The starting design is a 65-residue minibinder modelled against a bacterial glycine cleavage system H protein. It sits with its third strand paired to a target strand, while two helices, a loop and its second strand supply side chains around that seam.

Target: MAYPDDRKYTKDHEWVRISGDMAEVGITDFAQQQLGDVVYMELPDVGATLTAGQSFGSIESVKAVSELFAPVSGEVVEVNAPLKDHPEAVNKSPHDAWMLKVRISNPGDAAGLLDSAQYQGLLG

Starting binder: SERERVIRFLERVARERRIRAEKYLRRLRESRFDWYIDGDRLRVRIDGEIILQLRLSPEELEELR

In silico complex, binder last:
């Protein structure tokens, strides 16, 4: 329910919604709850190469800062500029607040990701 | 002290990566905190809540412990 079935999740609390060779990336409702009020994010530029498991940016709240980790390898084809200008949207609608659109370079990366049920089990 | 060593380590790494961490580091200086490593992720907590999370290089992992 809170964690849609149309995407996969990481144990670092990112989600990735895959359609063909394209992926949207964001953070989960759990992550935004743990962070608190989000005030800033640093995201890569269009054209950047992501490597699965590596940092792609950072997110800051009133109380915490965390690096963001790529769920899949690929090339950044779009960055959500409106989200960077209004980062509180991450708190309001975390599963609609996509940060990046990525063209996937390694389709096998998705195999190691968690489905909604597995992710919810991780949260306990 | 170990506390000061960890804070200086975090300050340097955040600066090198241009992560805006000063207010969180200030909180660490003013509070009891703990930290742990999960794989290559460093997590720093105040009262059980993660305040800072970084991915460390092999060299940084060795430096810290």
């Amino acid at each position: 329910m809170a964690y849609p079935d149309d995407r996969k999740y990481t144990k670092d609390h990112e989600w990735v919604r895959i359609s063909g060779d394209m992926a949207e990336v964001g953070i989960t409702d759990f992550a935004q709850q743990q962070l608190g009020d989000v005030v800033y994010m640093e995201l890569p530029d269009v054209g950047a190469t992501l490597t699965a498991g590596q940092s792609f940016g950072s997110i800051e709240s009133v109380k915490a800062v965390s690096e963001l980790f790529a769920p899949v390898s690929g090339e950044v084809v779009e960055v959500n500029a409106p989200l960077k200008d209004h980062p509180e949207a991450v708190n309001k609608s975390p599963h609609d607040a996509w940060m990046l659109k990525v063209r996937i370079s390694n389709p096998g990366d998705a195999a190691g990701l968690l489905d909604s049920a597995q992710y919810q089990g991780l949260l306990g | 002290s170990e506390r000061e060593r960890v804070i200086r380590f975090l300050e340097r790494v955040a600066r090198e990566r241009r992560i805006r961490a000063e207010k969180y580091l200030r909180r660490l200086r003013e509070s009891r905190f703990d930290w742990y490593i999960d794989g290559d992720r460093l997590r720093v907590r105040i009262d059980g809540e993660i305040i800072l999370q970084l991915r460390l290089s092999p060299e940084e992992l060795e430096e810290l412990r």

The backbones of binder I51 and Q53 hydrogen-bond to target V65, with Q53 also bonding to target E67. Binder Y24 lies against the target's K63–V65 turn. Salt bridges link binder R17 to target E67, R20 to E60, R41 and R43 to D12, and E49 to K63.

All structures and binding outcomes here are computed, not observed. Each candidate is compared with the reference, the best design so far, and swaps always name binder residues.

## Positions 52 and 53

Q: What do L52→Q and Q53→T do to the third strand?

A: The candidate ranks far lower, with no reliable bound structure. In the reference, L52 rests on target V65, and Q53's side chain hydrogen-bonds to target S66 and touches F69. A polar group beside the valine or a shorter side chain at 53 could unsettle the seam, but their effects cannot be separated.

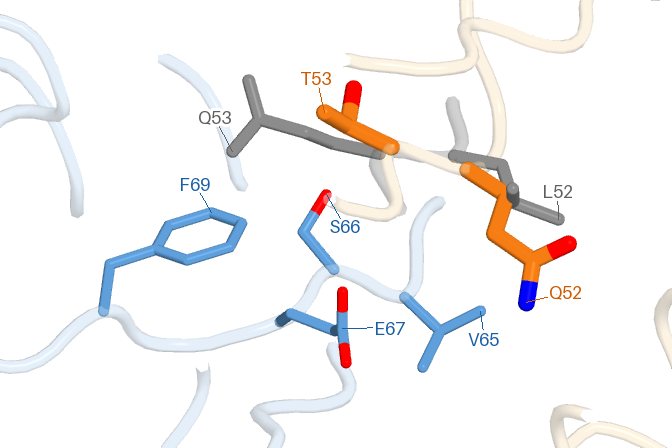
L52→Q and Q53→T beside target V65, S66, E67 and F69, with old side chains gray, new ones orange and target residues blue. The close-ups each come from a single predicted structure, whose polar contacts are dashed; the description keeps to bonds found in a majority of the models.

## Positions 24 and 49

Q: How does Y24→R, in the second helix, fare with E49→Q, in the third strand?

A: It ranks lower. R24 gains a salt bridge to target E60 but gives up tyrosine's contacts with A64. Neutral Q49 only grazes target K63, and binder R27 loses its hydrogen bond to that lysine's backbone. The new charge pair apparently fails to cover these losses.

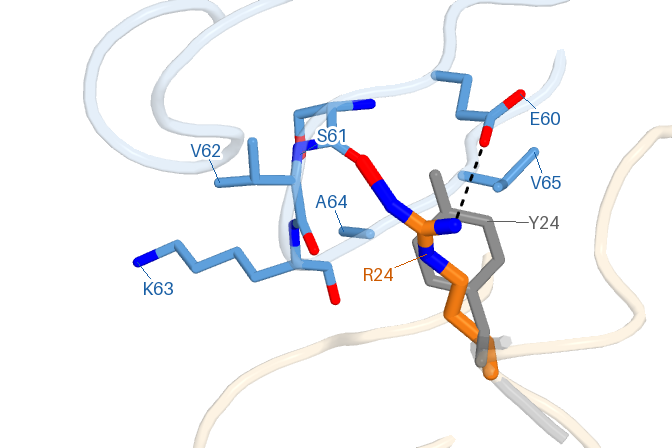
Y24→R beside target E60 through V65.

## Position 41

Q: What happens with R41→L in the second strand?

A: The ranking hardly moves, so the reference stays. Leucine still touches target F69 but loses the salt bridge to D12 and the hydrogen bond to G53's backbone. Binder R43 also lets go of D12, while R55 leaves target Q54 to pair with it. That substitute may cushion the loss.

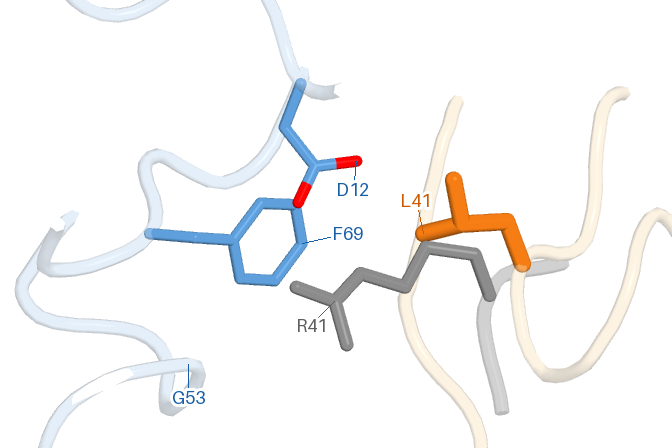
R41→L with target D12, G53 and F69.

## Position 24

Q: How does Y24→H compare?

A: It ranks higher and becomes the reference. Histidine keeps tyrosine's hydrogen bonds to the backbone of target S61 and A64, still lies against K63–V65, and now touches E60. Binder I19 and A21 pick up contacts with target S58 and V65, although R27 and R55 lose hydrogen bonds to the target backbone. The smaller polar ring may let the neighboring loop settle more snugly.

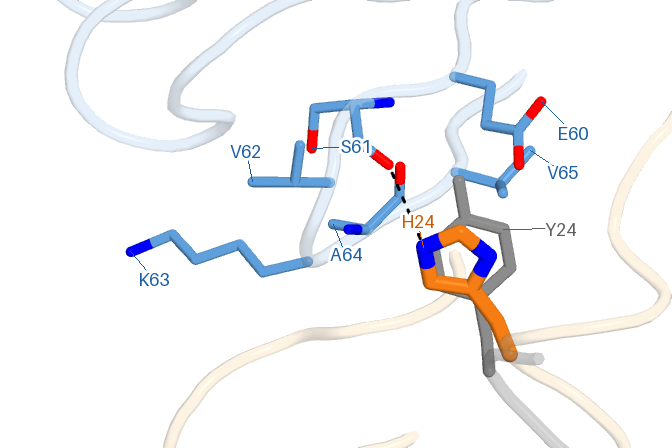
Y24→H beside target E60 through V65.

## Positions 19 and 20

Q: What comes of I19→Y and R20→Y in the loop between the helices?

A: This pair ranks far lower, and its placement on the target is uncertain. I19 had rested on target S58 and E67, while R20 lay against Y40 and paired with E60. The tyrosines remove that positive charge and may also crowd the loop.

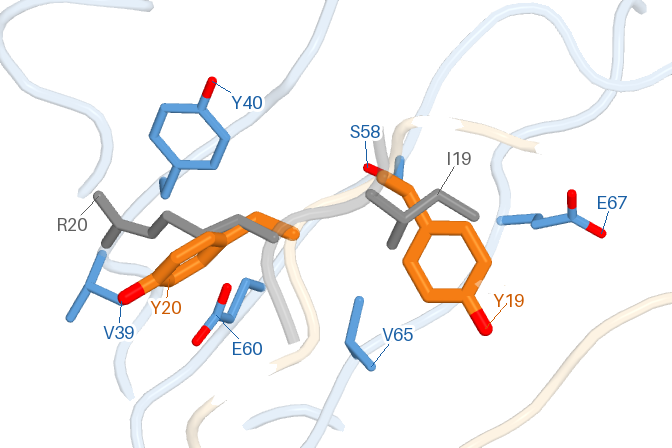
I19→Y and R20→Y with target V39, Y40, S58, E60, V65 and E67.

## Positions 51 and 55

Q: What about I51→V and R55→S, both in the third strand?

A: Together they rank higher, and both join H24 in the new reference. V51 keeps the backbone bond to target V65. S55 gives up arginine's contact with target Q54, keeps the F69 contact and the backbone bond to E67, and adds a side-chain hydrogen bond to E67. A short hydroxyl may secure this end of the seam, though neither swap is tested alone.

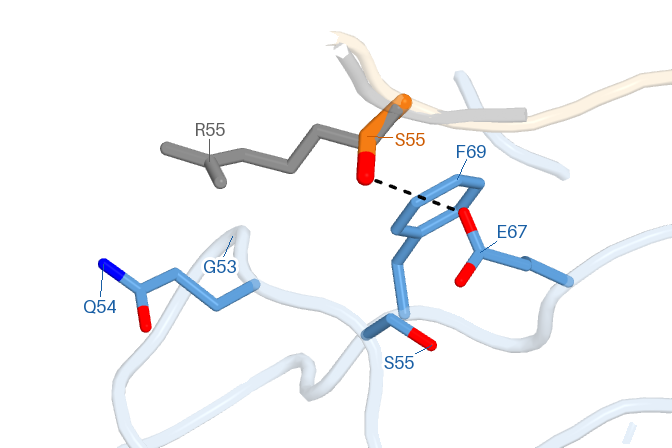
R55→S with target G53, Q54, S55, E67 and F69.

## Positions 24 and 41

Q: Where does H24→E with R41→F land?

A: Far lower, with no dependable binding arrangement. In the current reference, H24 hydrogen-bonds to target E60, so glutamate there could bring like charges together. Phenylalanine also cannot make R41's polar links to target D12 and G53. The earlier tolerance of leucine at 41 casts suspicion on E24 without proving it responsible.

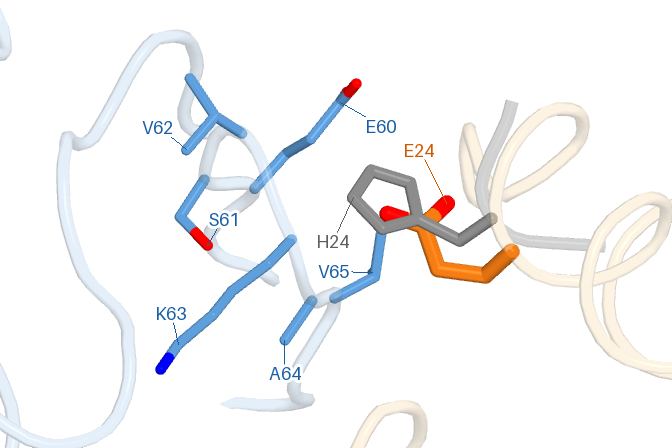
H24→E beside target E60 through V65.

## Position 53

Q: What is the effect of Q53→S?

A: The candidate ranks lower. The backbone pairing with target V65 and E67 survives, but serine only touches S66, without glutamine's hydrogen bond. Binder H24 and R41 also lose their bonds to the backbone of target A64 and G53. A short side chain here may leave the wider interface less well seated.

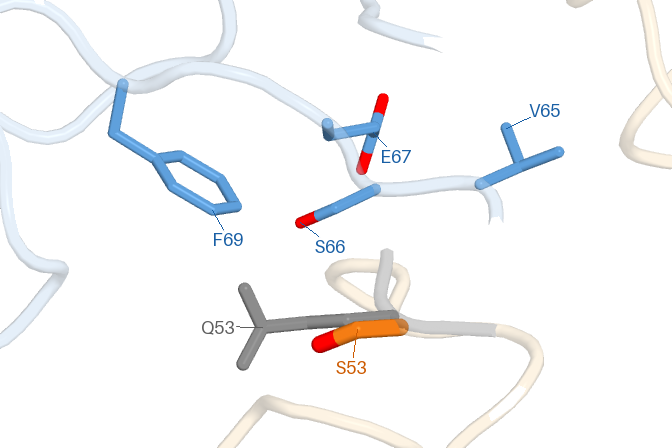
Q53→S with target V65, S66, E67 and F69.

## Positions 24 and 41 again

Q: How do H24→F and R41→T perform?

A: They rank far lower. Phenylalanine lies against the target turn but cannot make histidine's hydrogen bonds to E60, S61 and A64. T41 has no lasting target contact, and binder A21 leaves target V65. Packing alone may be insufficient at 24, although the losses at 41 could contribute.

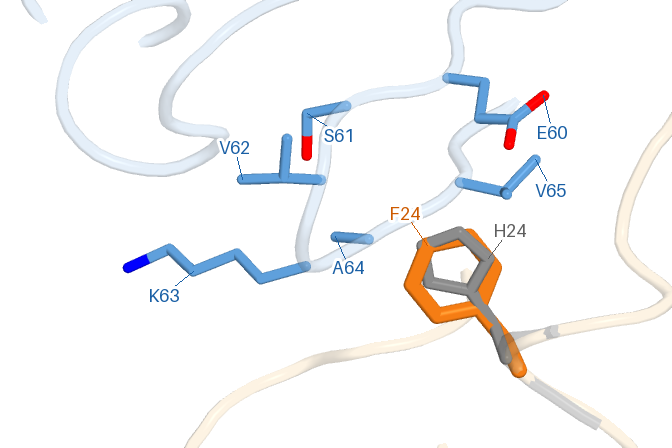
H24→F beside target E60 through V65.

## Position 25

Q: Does L25→I in the second helix matter?

A: It ranks about the same and is not kept. Neither side chain makes steady contact with the target, so exchanging these similar hydrophobic residues plausibly leaves the interface alone.

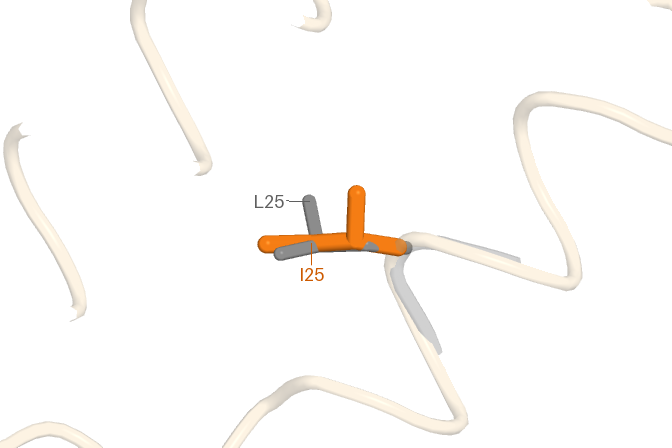
L25→I, with no target residue near enough to draw.

## Positions 17 and 47

Q: What follows from R17→K, in the first helix, plus D47→G, in a loop?

A: The ranking is essentially unchanged, and the reference stands. Lysine preserves the salt bridge to target E67 and also packs against it. Position 47 has no stable target contact before or after. Binder E49 regains its bridge to target K63, which the reference lacks, without evident benefit.

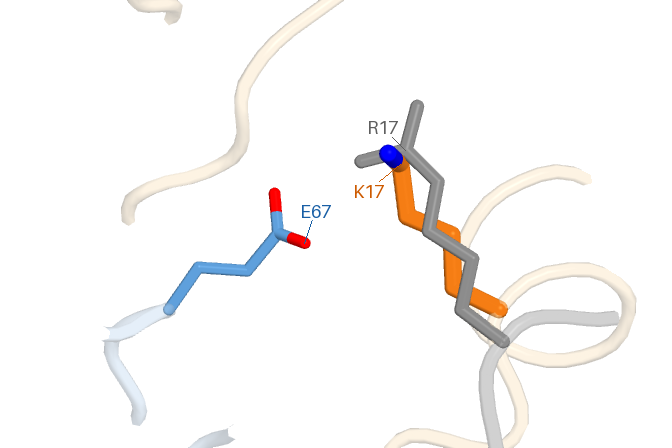
R17→K with target E67.

## Position 17

Q: And R17→K alone?

A: It also ties with the reference and is set aside. The same bridges to target E67 and K63 appear. Either long, positive side chain seems to serve at 17, and the comparison suggests D47→G contributes little.

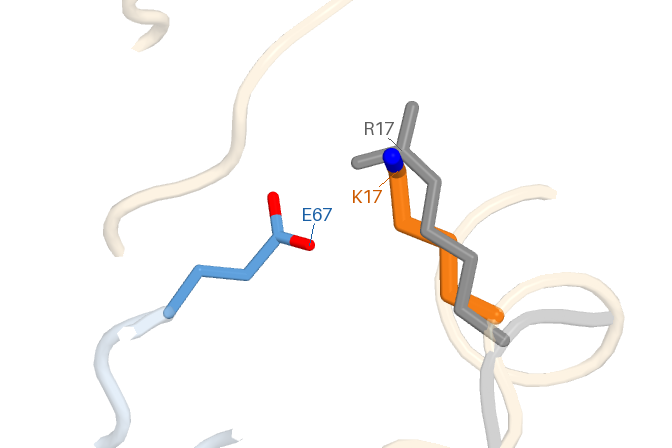
R17→K with target E67.

## Position 20

Q: What does R20→V do in the loop?

A: It ranks lower. Valine still touches target Y40 but cannot form the salt bridge to E60. This single swap suggests that arginine's charge and reach matter beyond its contact with the ring.

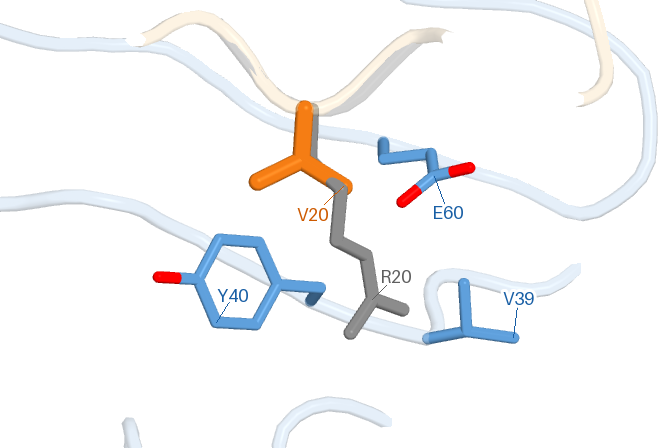
R20→V with target V39, Y40 and E60.

## Positions 17 and 52

Q: How does R17→K combine with L52→I?

A: The result is level with the reference, so neither is kept. K17 behaves as before. I52 packs against target V65, which leucine now only brushes, but binder A21 loses its V65 contact and H24 its bond to target A64. These gains and losses may cancel.

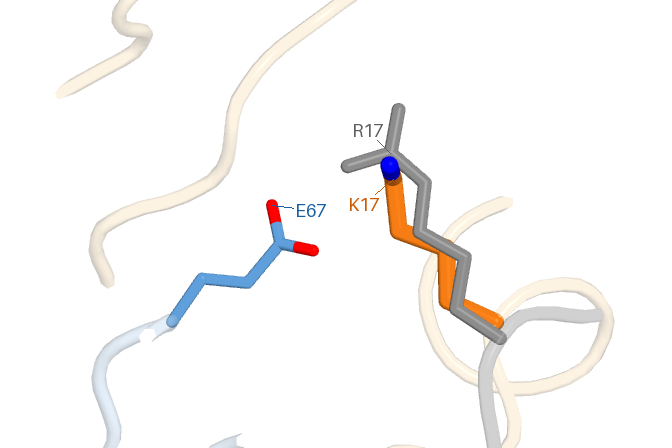
R17→K with target E67.

## Position 53 again

Q: What about Q53→M?

A: Methionine ranks about even, and glutamine stays. M53 keeps the backbone pairing and the contact with target S66, trading the side-chain hydrogen bond for packing on F69. Set beside serine's result, this suggests that length matters more here than that particular bond.

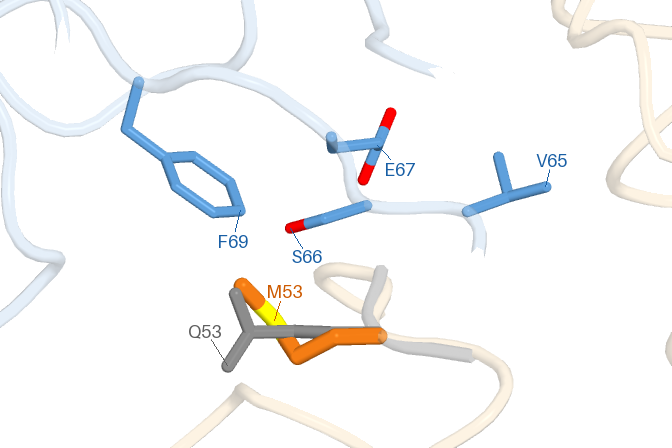
Q53→M with target V65, S66, E67 and F69.

## Positions 17 and 55

Q: Where do R17→S and S55→K leave the design?

A: Far lower in the ranking. S17 scarcely reaches target E67, and the salt bridge is gone. K55 keeps the backbone bond to E67 and touches target Q54 and F69, but loses serine's side-chain bond. Binder A21 also leaves target V65, while E49 regains K63. Removing both side-chain links to E67 is a plausible cause, with each swap's share unknown.

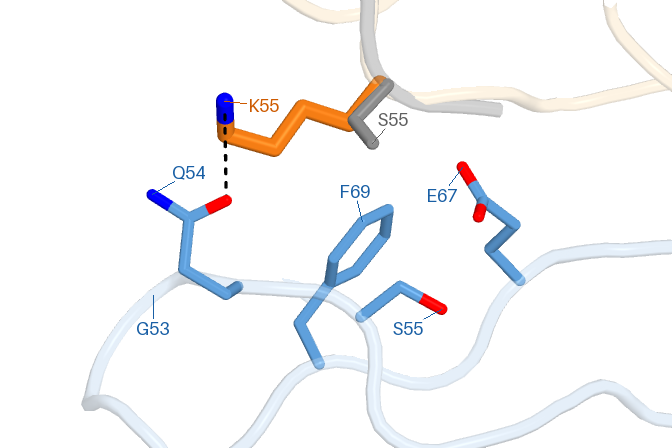
Binder S55→K with target G53, Q54, S55, E67 and F69.

## What this target wants

The best design carries Y24→H, I51→V and R55→S. It ranks far higher than the start, with a confidently predicted interface.

Final binder: SERERVIRFLERVARERRIRAEKHLRRLRESRFDWYIDGDRLRVRIDGEIVLQLSLSPEELEELR

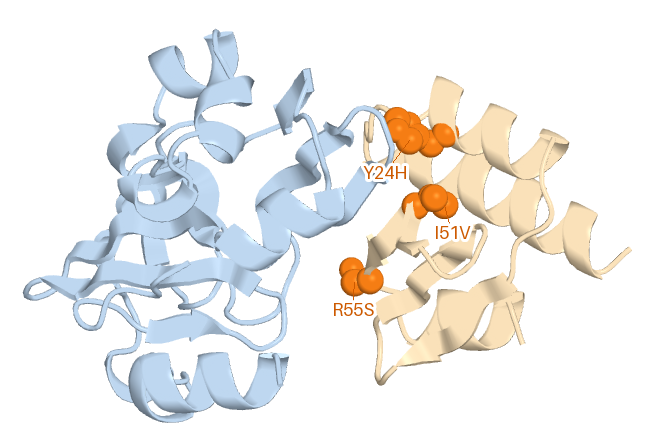
The final complex, with the target pale blue, the binder pale orange and the side chains that differ from the start as orange spheres.

The predictions favor a binder strand whose backbone at 51, 53 and 55 pairs with target V65 and E67. Along it, they favor a long side chain at 53, glutamine or methionine, and valine at 51 together with serine at 55. Leucine and isoleucine both suit 52.

Beside the strand, histidine is the best residue tried at 24, a compact ring that both packs on the target's turn and hydrogen-bonds to it. Positive side chains are favored opposite the target's glutamates: arginine at 20 for E60, and arginine or lysine at 17 for E67. Position 41, over target F69, tolerates leucine in the starting design, while the conservative swap at 25 and glycine at 47 make little difference.

The predictions argue against serine at 53 and valine at 20. With less certainty, because these swaps came in pairs, they also discourage tyrosines at 19 and 20, glutamine at 52 with threonine at 53, arginine, glutamate or phenylalanine at 24, and stripping target E67 of its side-chain partners.